# Designing a binder for the acidic face of a bacterial N-acetyltransferase

## The surface and the starting binder

The surface covered by this binder is rich in acid. Aspartates and glutamates crowd it from several directions, with a few arginines and a small nonpolar patch among them. It belongs to an N-acetyltransferase domain-containing protein from Pseudomonadota, a family whose members typically move an acetyl group from acetyl-CoA to a substrate. The binder is a 63-residue helical minibinder. Structures and binding outcomes alike are computed here; nothing was measured at the bench.

Target sequence: MSTASPIAAIRLAPVAPADRDRLAALAVAPDQAGFVASNAASLEEADEDPDARPRALWLSDGPGSAERLVGFLMYEAPSGDTEARIYRLMIDRAEQGRGLGKAALQAVLGEIRALAHIQEISICYDPGNAAARHMYGQAGFVEEGLDEDGEMIARLLWPKI

Starting binder sequence: MSPEDLELFRELKRLRRKIFSGKSDRERLIRAYFELREKYGDNPVFQDFVERSPKAIAILLYG

In the starting model, the binder's helix 1 supplies most of the contacts, many of them from basic side chains. Arg10 pairs with the target's Asp81, Lys13 with Asp49, Asp51 and Glu76, Arg16 with Asp49, and Lys18 with Asp147, Asp149 and Glu151. Phe20 rests against Glu45 and Glu48. Helix 4 adds backbone hydrogen bonds from Lys55 and Ala56 to Glu48. Each candidate below changes the template, meaning the best design so far.

## Helix 2 beside Glu148 and Asp149

The first mutation was R28K. Arg28, on the binder's helix 2, lay against the target's Glu148 and formed a salt bridge with Asp149. The consequence for binding was predicted to be nil: binding held, and the template stayed as it was. Lys28 kept the salt bridge and hydrogen-bonded to the backbone of Glu148. The retained positive charge probably explains the similar result.

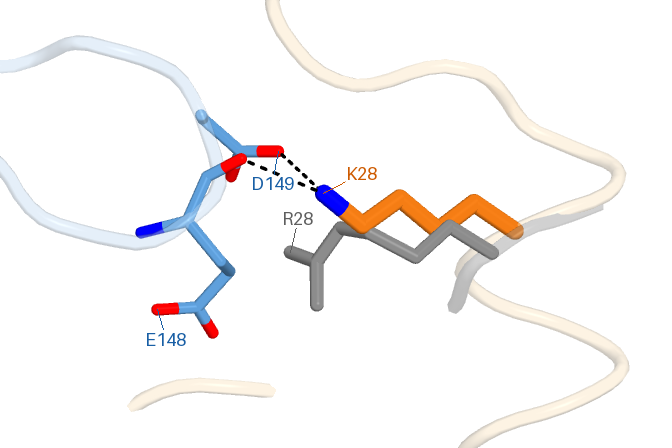
Close-up of R28K with the target's Glu148 and Asp149; the old side chain is gray, the new one orange and the target's residues blue. Only one of the repeated predictions is pictured each time, with dashes for its possible hydrogen bonds; the discussion ignores those that don't recur across predictions.

R28H tried a different side chain against the same two acids. By the model's reckoning, this variant was as good a binder as the template, which was kept. His28 made only slight contact with Glu148 and Asp149, and Lys18 lost its salt bridges with Asp147 and Glu151. The contacts alone would suggest a loss, so they don't explain the result.

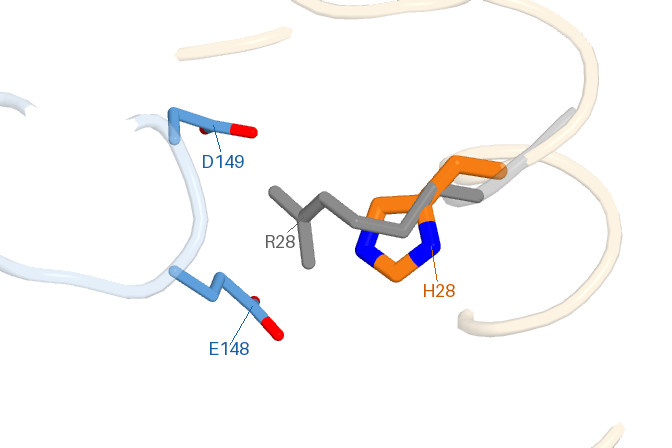
Close-up of R28H with the target's Glu148 and Asp149.

## Around Glu48 and the binder's first residue

F20K changed the end of helix 1, where Phe20 lay against the target's Glu45 and Glu48. What followed for binding was a predicted impairment, so the template stayed. Lys20 still touched Glu45 and gained a salt bridge with Glu48. The likely cost was the aromatic surface, which the new charge pair did not repay.

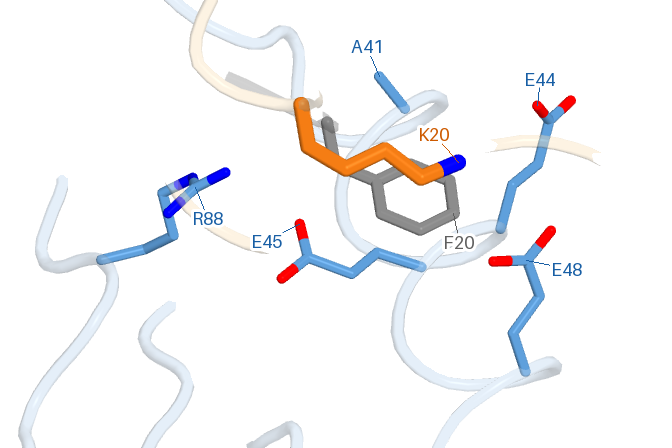
Close-up of F20K with the target's Ala41, Glu44, Glu45, Glu48 and Arg88.

S53M changed a loop residue just before helix 4. Ser53 had only a marginal contact with the target's Glu48. Binding was predicted to hold, and the template was unchanged. Met53 was just as marginal, so the extra size probably found little surface to use.

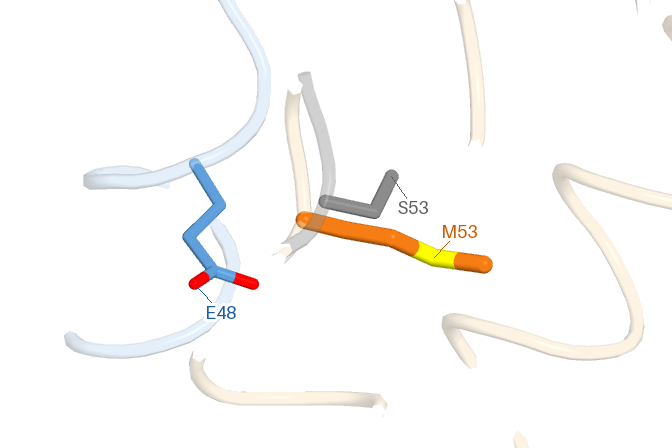
Close-up of S53M with the target's Glu48.

M1F altered the binder's first residue, which grazed the target's Gly80. The model rated the variant as good a binder as the template, which was retained. Phe1 did settle against Gly80, but glycine has no side chain to offer, which may be why the added aromatic surface counted for little.

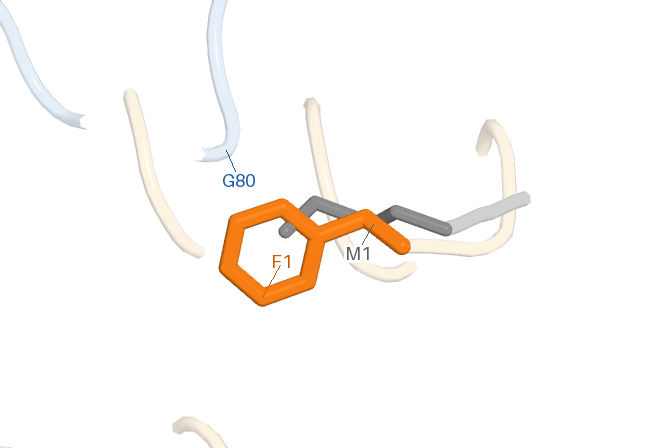
Close-up of M1F with the target's Gly80.

## Along helix 1 and into helix 4

R17W replaced a helix 1 arginine that lay against the target's Tyr87 but sat near Arg85, a like charge. The predicted effect on binding was neutral, and the template stayed. Trp17 touched Glu45, Tyr87 and Cys124. It removed one repulsion, yet Arg14 now sat near Arg85 and Lys18 lost its salt bridge with Glu151, so gains and losses may have cancelled.

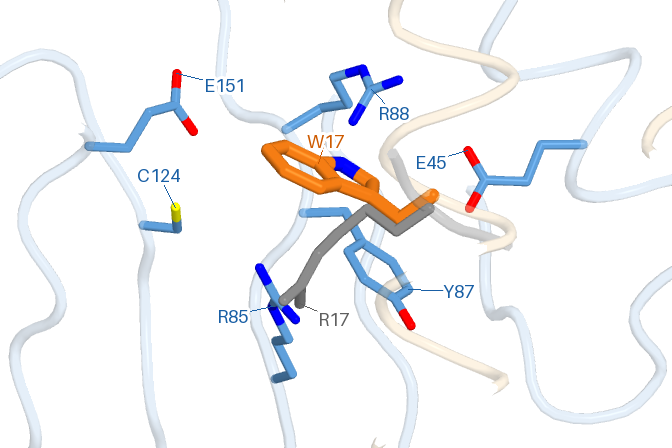
Close-up of R17W with the target's Glu45, Arg85, Tyr87, Arg88, Cys124 and Glu151.

K55Y changed helix 4, where Lys55 lay against the target's Glu48 and hydrogen-bonded to it through its backbone. Binding was predicted to hold, leaving the template in place. Tyr55 kept the backbone bond while its side chain moved to Glu44. That preserved bond may account for the tolerance.

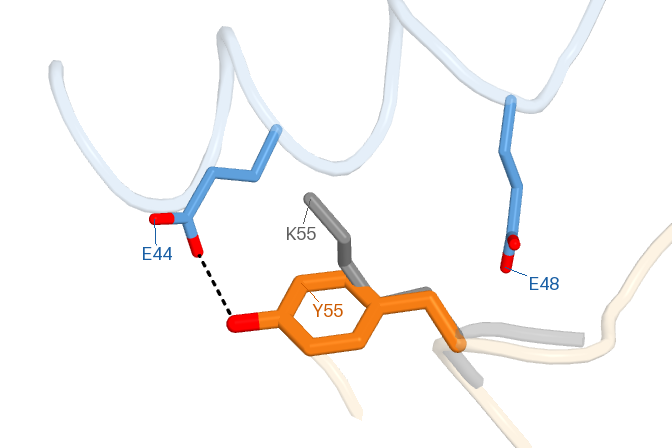
Close-up of K55Y with the target's Glu44 and Glu48.

K13I removed a charge from the middle of helix 1, where Lys13 had salt bridges with the target's Asp49, Asp51 and Glu76. By the model's estimate, the variant bound as well as the template, which was not replaced. Ile13 rested on Arg85 instead, while the binder's Arg16 gained a salt bridge with Glu76, perhaps making up part of the lost charge pairing.

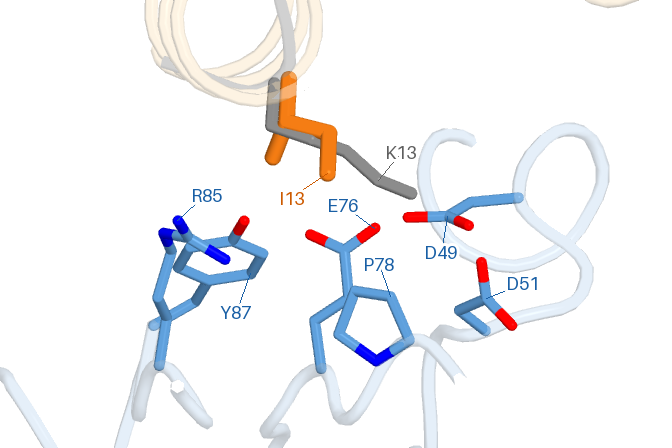
Close-up of K13I with the target's Asp49, Asp51, Glu76, Pro78, Arg85 and Tyr87.

K13Y put an aromatic ring at the same position, again in place of the lysine and its three salt bridges. The predicted result was impairment, and the template remained. Tyr13 lay against Asp49 and Glu76 and hydrogen-bonded to Asp51. Since isoleucine also lacked the charge without a predicted penalty, the larger size of tyrosine is the likelier problem.

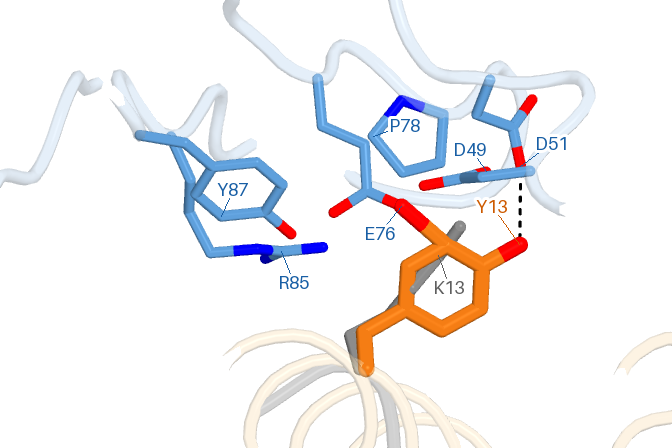
Close-up of K13Y with the target's Asp49, Asp51, Glu76, Pro78, Arg85 and Tyr87.

## The start of helix 4 and the end of helix 1

P54L changed the first part of helix 4, where Pro54 came only lightly near the target's Glu48. Binding was predicted to worsen by a large margin, so the template stayed. The model could not place this variant reliably, leaving no contacts to compare. Proline is unusually rigid, and losing that stiffness may have unsettled the region.

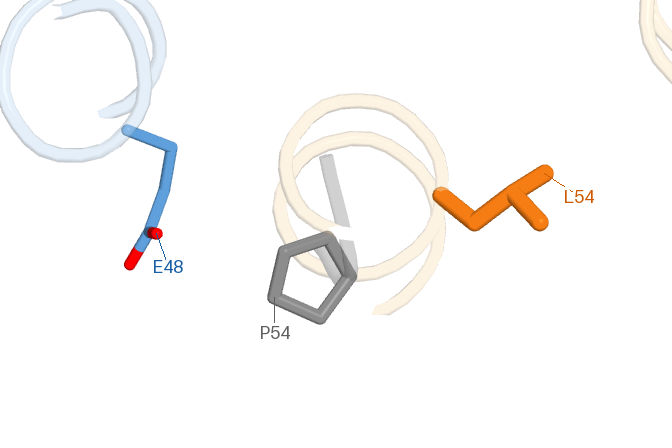
Close-up of P54L with the target's Glu48.

A56N altered a small helix 4 residue whose backbone hydrogen-bonded to the target's Glu48. The model judged the variant a weaker binder than the template, which was kept. Asn56 held no lasting contact with the target. A side chain larger than alanine's may have disturbed the close approach here.

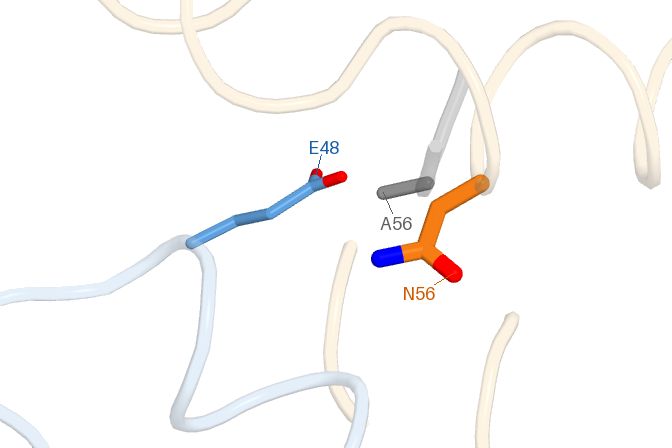
Close-up of A56N with the target's Glu48.

S21F changed a residue near the end of helix 1, where Ser21 had slight contact with the target's Ala37 and Arg88. The expected consequence was a large impairment, and the template was unchanged. Again the model gave no dependable placement. The jump from a small side chain to a bulky ring suggests a clash of size, though no contacts confirm it.

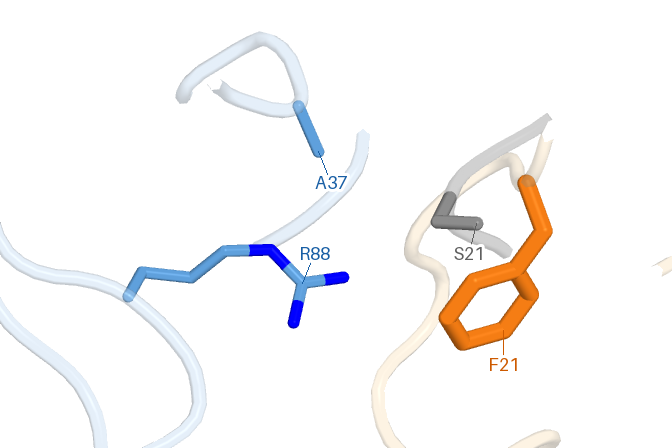
Close-up of S21F, laid onto the earlier design's pose, with the target's Ala37 and Arg88.

## The loop after helix 1, and Glu48 again

K23W changed a loop residue that hydrogen-bonded to the backbone of the target's Gly34 and touched Val36. Binding was predicted to hold, and the template stayed. Trp23 reached Phe35, Asp126 and Glu151, and the binder's Arg16, Ser24 and Arg28 gained contacts too. The new aromatic surface may simply have offset the lost hydrogen bond.

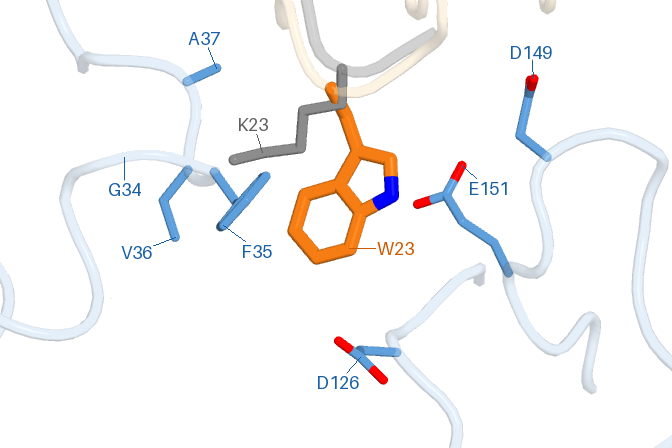
Close-up of K23W with the target's Gly34, Phe35, Val36, Ala37, Asp126, Asp149 and Glu151.

A56H returned to the small helix 4 residue with its backbone hydrogen bond to Glu48. By the model's reckoning, this candidate was a weaker binder than the template, which was retained. His56 touched Glu45 and hydrogen-bonded to Glu48, so new contacts did not rescue it. As with asparagine, the added size is a plausible cause.

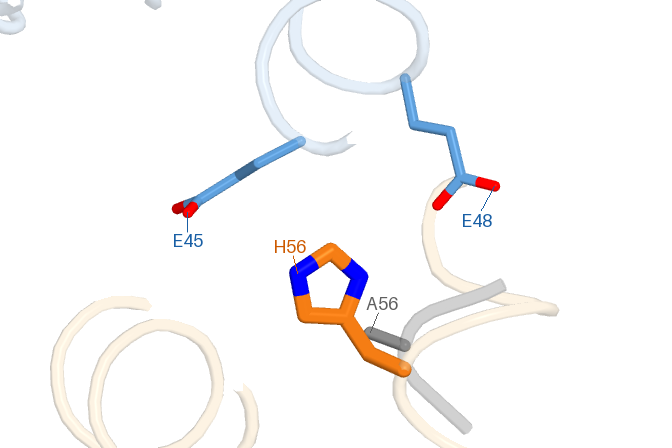
Close-up of A56H with the target's Glu45 and Glu48.

F20Y revisited the end of helix 1, where Phe20 lay against the target's Glu45 and Glu48. What followed was a predicted enhancement, and F20Y became part of the template. Tyr20 touched Glu44, Glu45 and Glu48 and added a hydrogen bond to Glu48. Tyrosine keeps the aromatic ring and adds a polar group, a likely advantage beside glutamates.

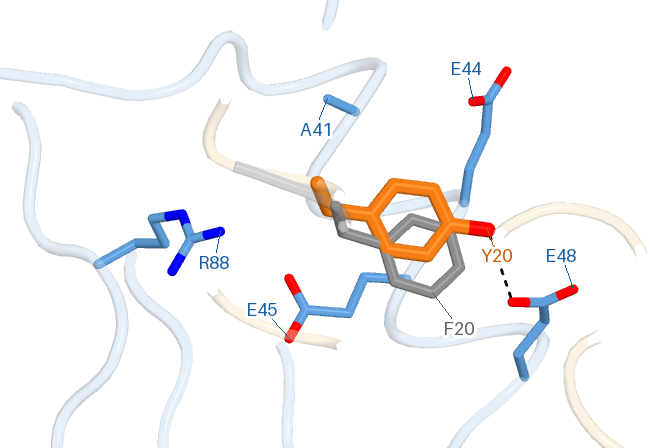
Close-up of F20Y with the target's Ala41, Glu44, Glu45, Glu48 and Arg88.

## From Asp81 to the loop at Asp149

R10K, made on the template carrying F20Y, changed a helix 1 residue that formed a salt bridge with the target's Asp81 while sitting near the like-charged Arg85. Binding was predicted to improve, so R10K joined the template. Yet Lys10 kept both the salt bridge and the repulsive neighbor, while Leu6, Phe9 and Lys13 each lost a contact. The contacts don't explain the gain.

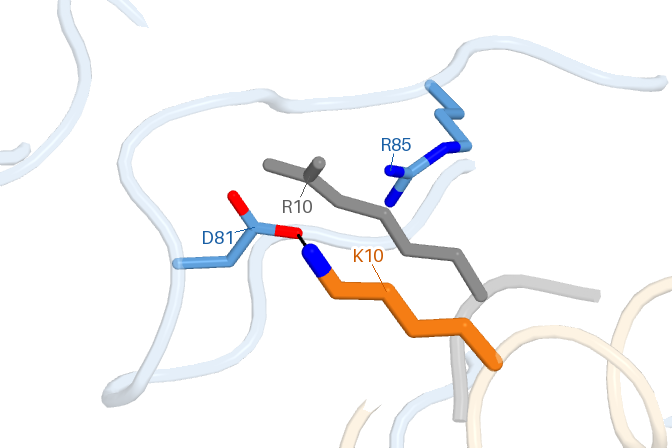
Close-up of R10K with the target's Asp81 and Arg85.

E7M changed a helix 1 residue with no lasting contact with the target. The model rated the variant as good a binder as the template, which stayed as it was. Met7 made no lasting contact either, consistent with a position outside the interface.

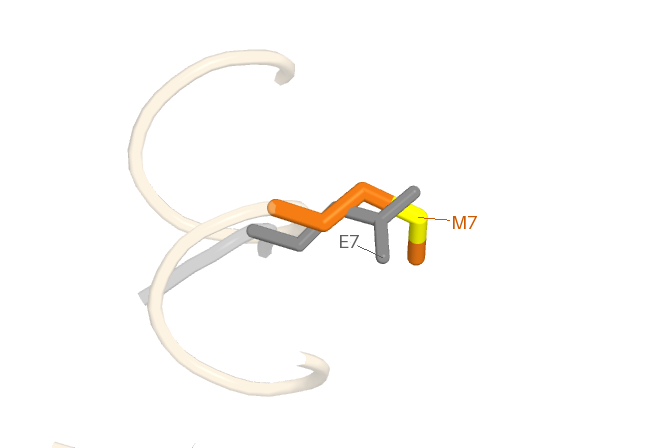
Close-up of E7M, with no target residue near enough to be drawn.

D25Y changed a loop residue, Asp25, that only brushed the target's Asp149. The predicted effect was enhancement, and the mutation entered the template. Tyr25 lay against Asp149 and Glu151, and Lys18 and Arg28 gained contact with Asp149, although Ser24 lost its hydrogen bond there. Removing a negative charge from an acidic area, and adding an aromatic ring, probably both helped.

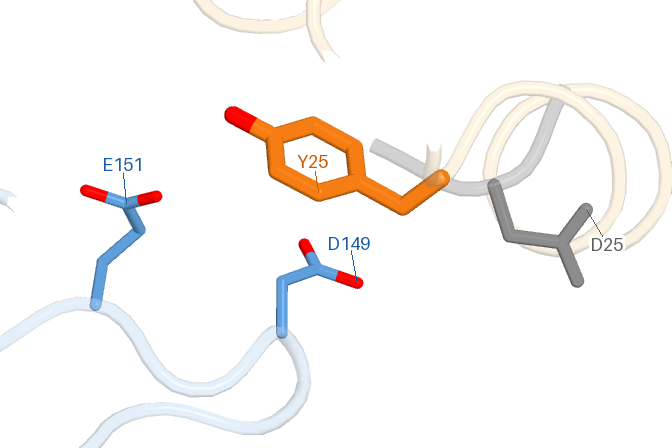
Close-up of D25Y with the target's Asp149 and Glu151.

## The complete interface

The overall best design carries F20Y/R10K/D25Y and is predicted to bind far better than the starting binder.

Final binder sequence: MSPEDLELFKELKRLRRKIYSGKSYRERLIRAYFELREKYGDNPVFQDFVERSPKAIAILLYG

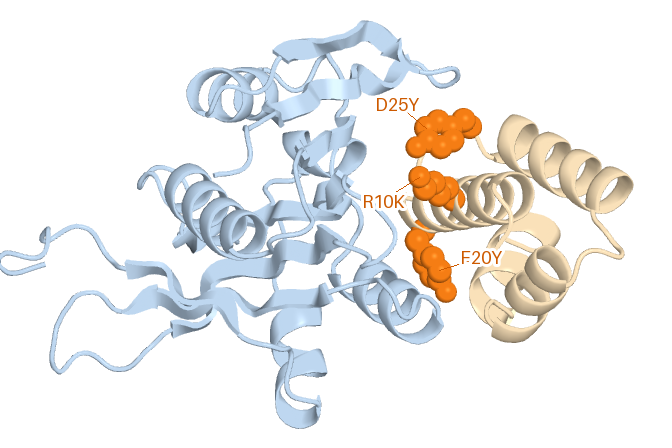
The whole final complex, with the target pale blue, the binder pale orange and the side chains that differ from the start shown as orange spheres.

## What this target wants from a binder

The predictions favor a basic helix 1 facing the acids. In the final model, Lys10 pairs with the target's Asp81, Lys13 with Asp51 and Glu76, Arg14 with Asp147 and Glu148, Arg16 with Asp49, and Lys18 with Asp147 and Asp149. Not every charge is essential, however: isoleucine was tolerated at position 13 and tryptophan at 17 and 23. At position 10, lysine was preferred to arginine for reasons the contacts leave open.

Aromatic residues with a polar group look best at two places. Position 20 favored tyrosine over phenylalanine, and phenylalanine over lysine, beside the target's Glu44, Glu45 and Glu48. Position 25 favored tyrosine over aspartate near Asp149 and Glu151. An aromatic ring is no universal remedy, since tyrosine was predicted to hurt at position 13.

Helix 4 calls for restraint. The predictions favor keeping alanine at position 56, where both larger polar replacements lowered predicted binding, and proline at 54. Position 55 accepted lysine or tyrosine, each with the backbone hydrogen bond to Glu48 intact. Serine at position 21 is also best left small, judging by the one bulky replacement tried.

Position 28 accepted arginine, lysine or histidine, while the changes tried at positions 1, 7 and 53 made little predicted difference. Overall, the predictions favor positive charge where the acids cluster, tyrosine beside the glutamates and at the Asp149 loop, and caution with bulk where the binder's small residues meet the target.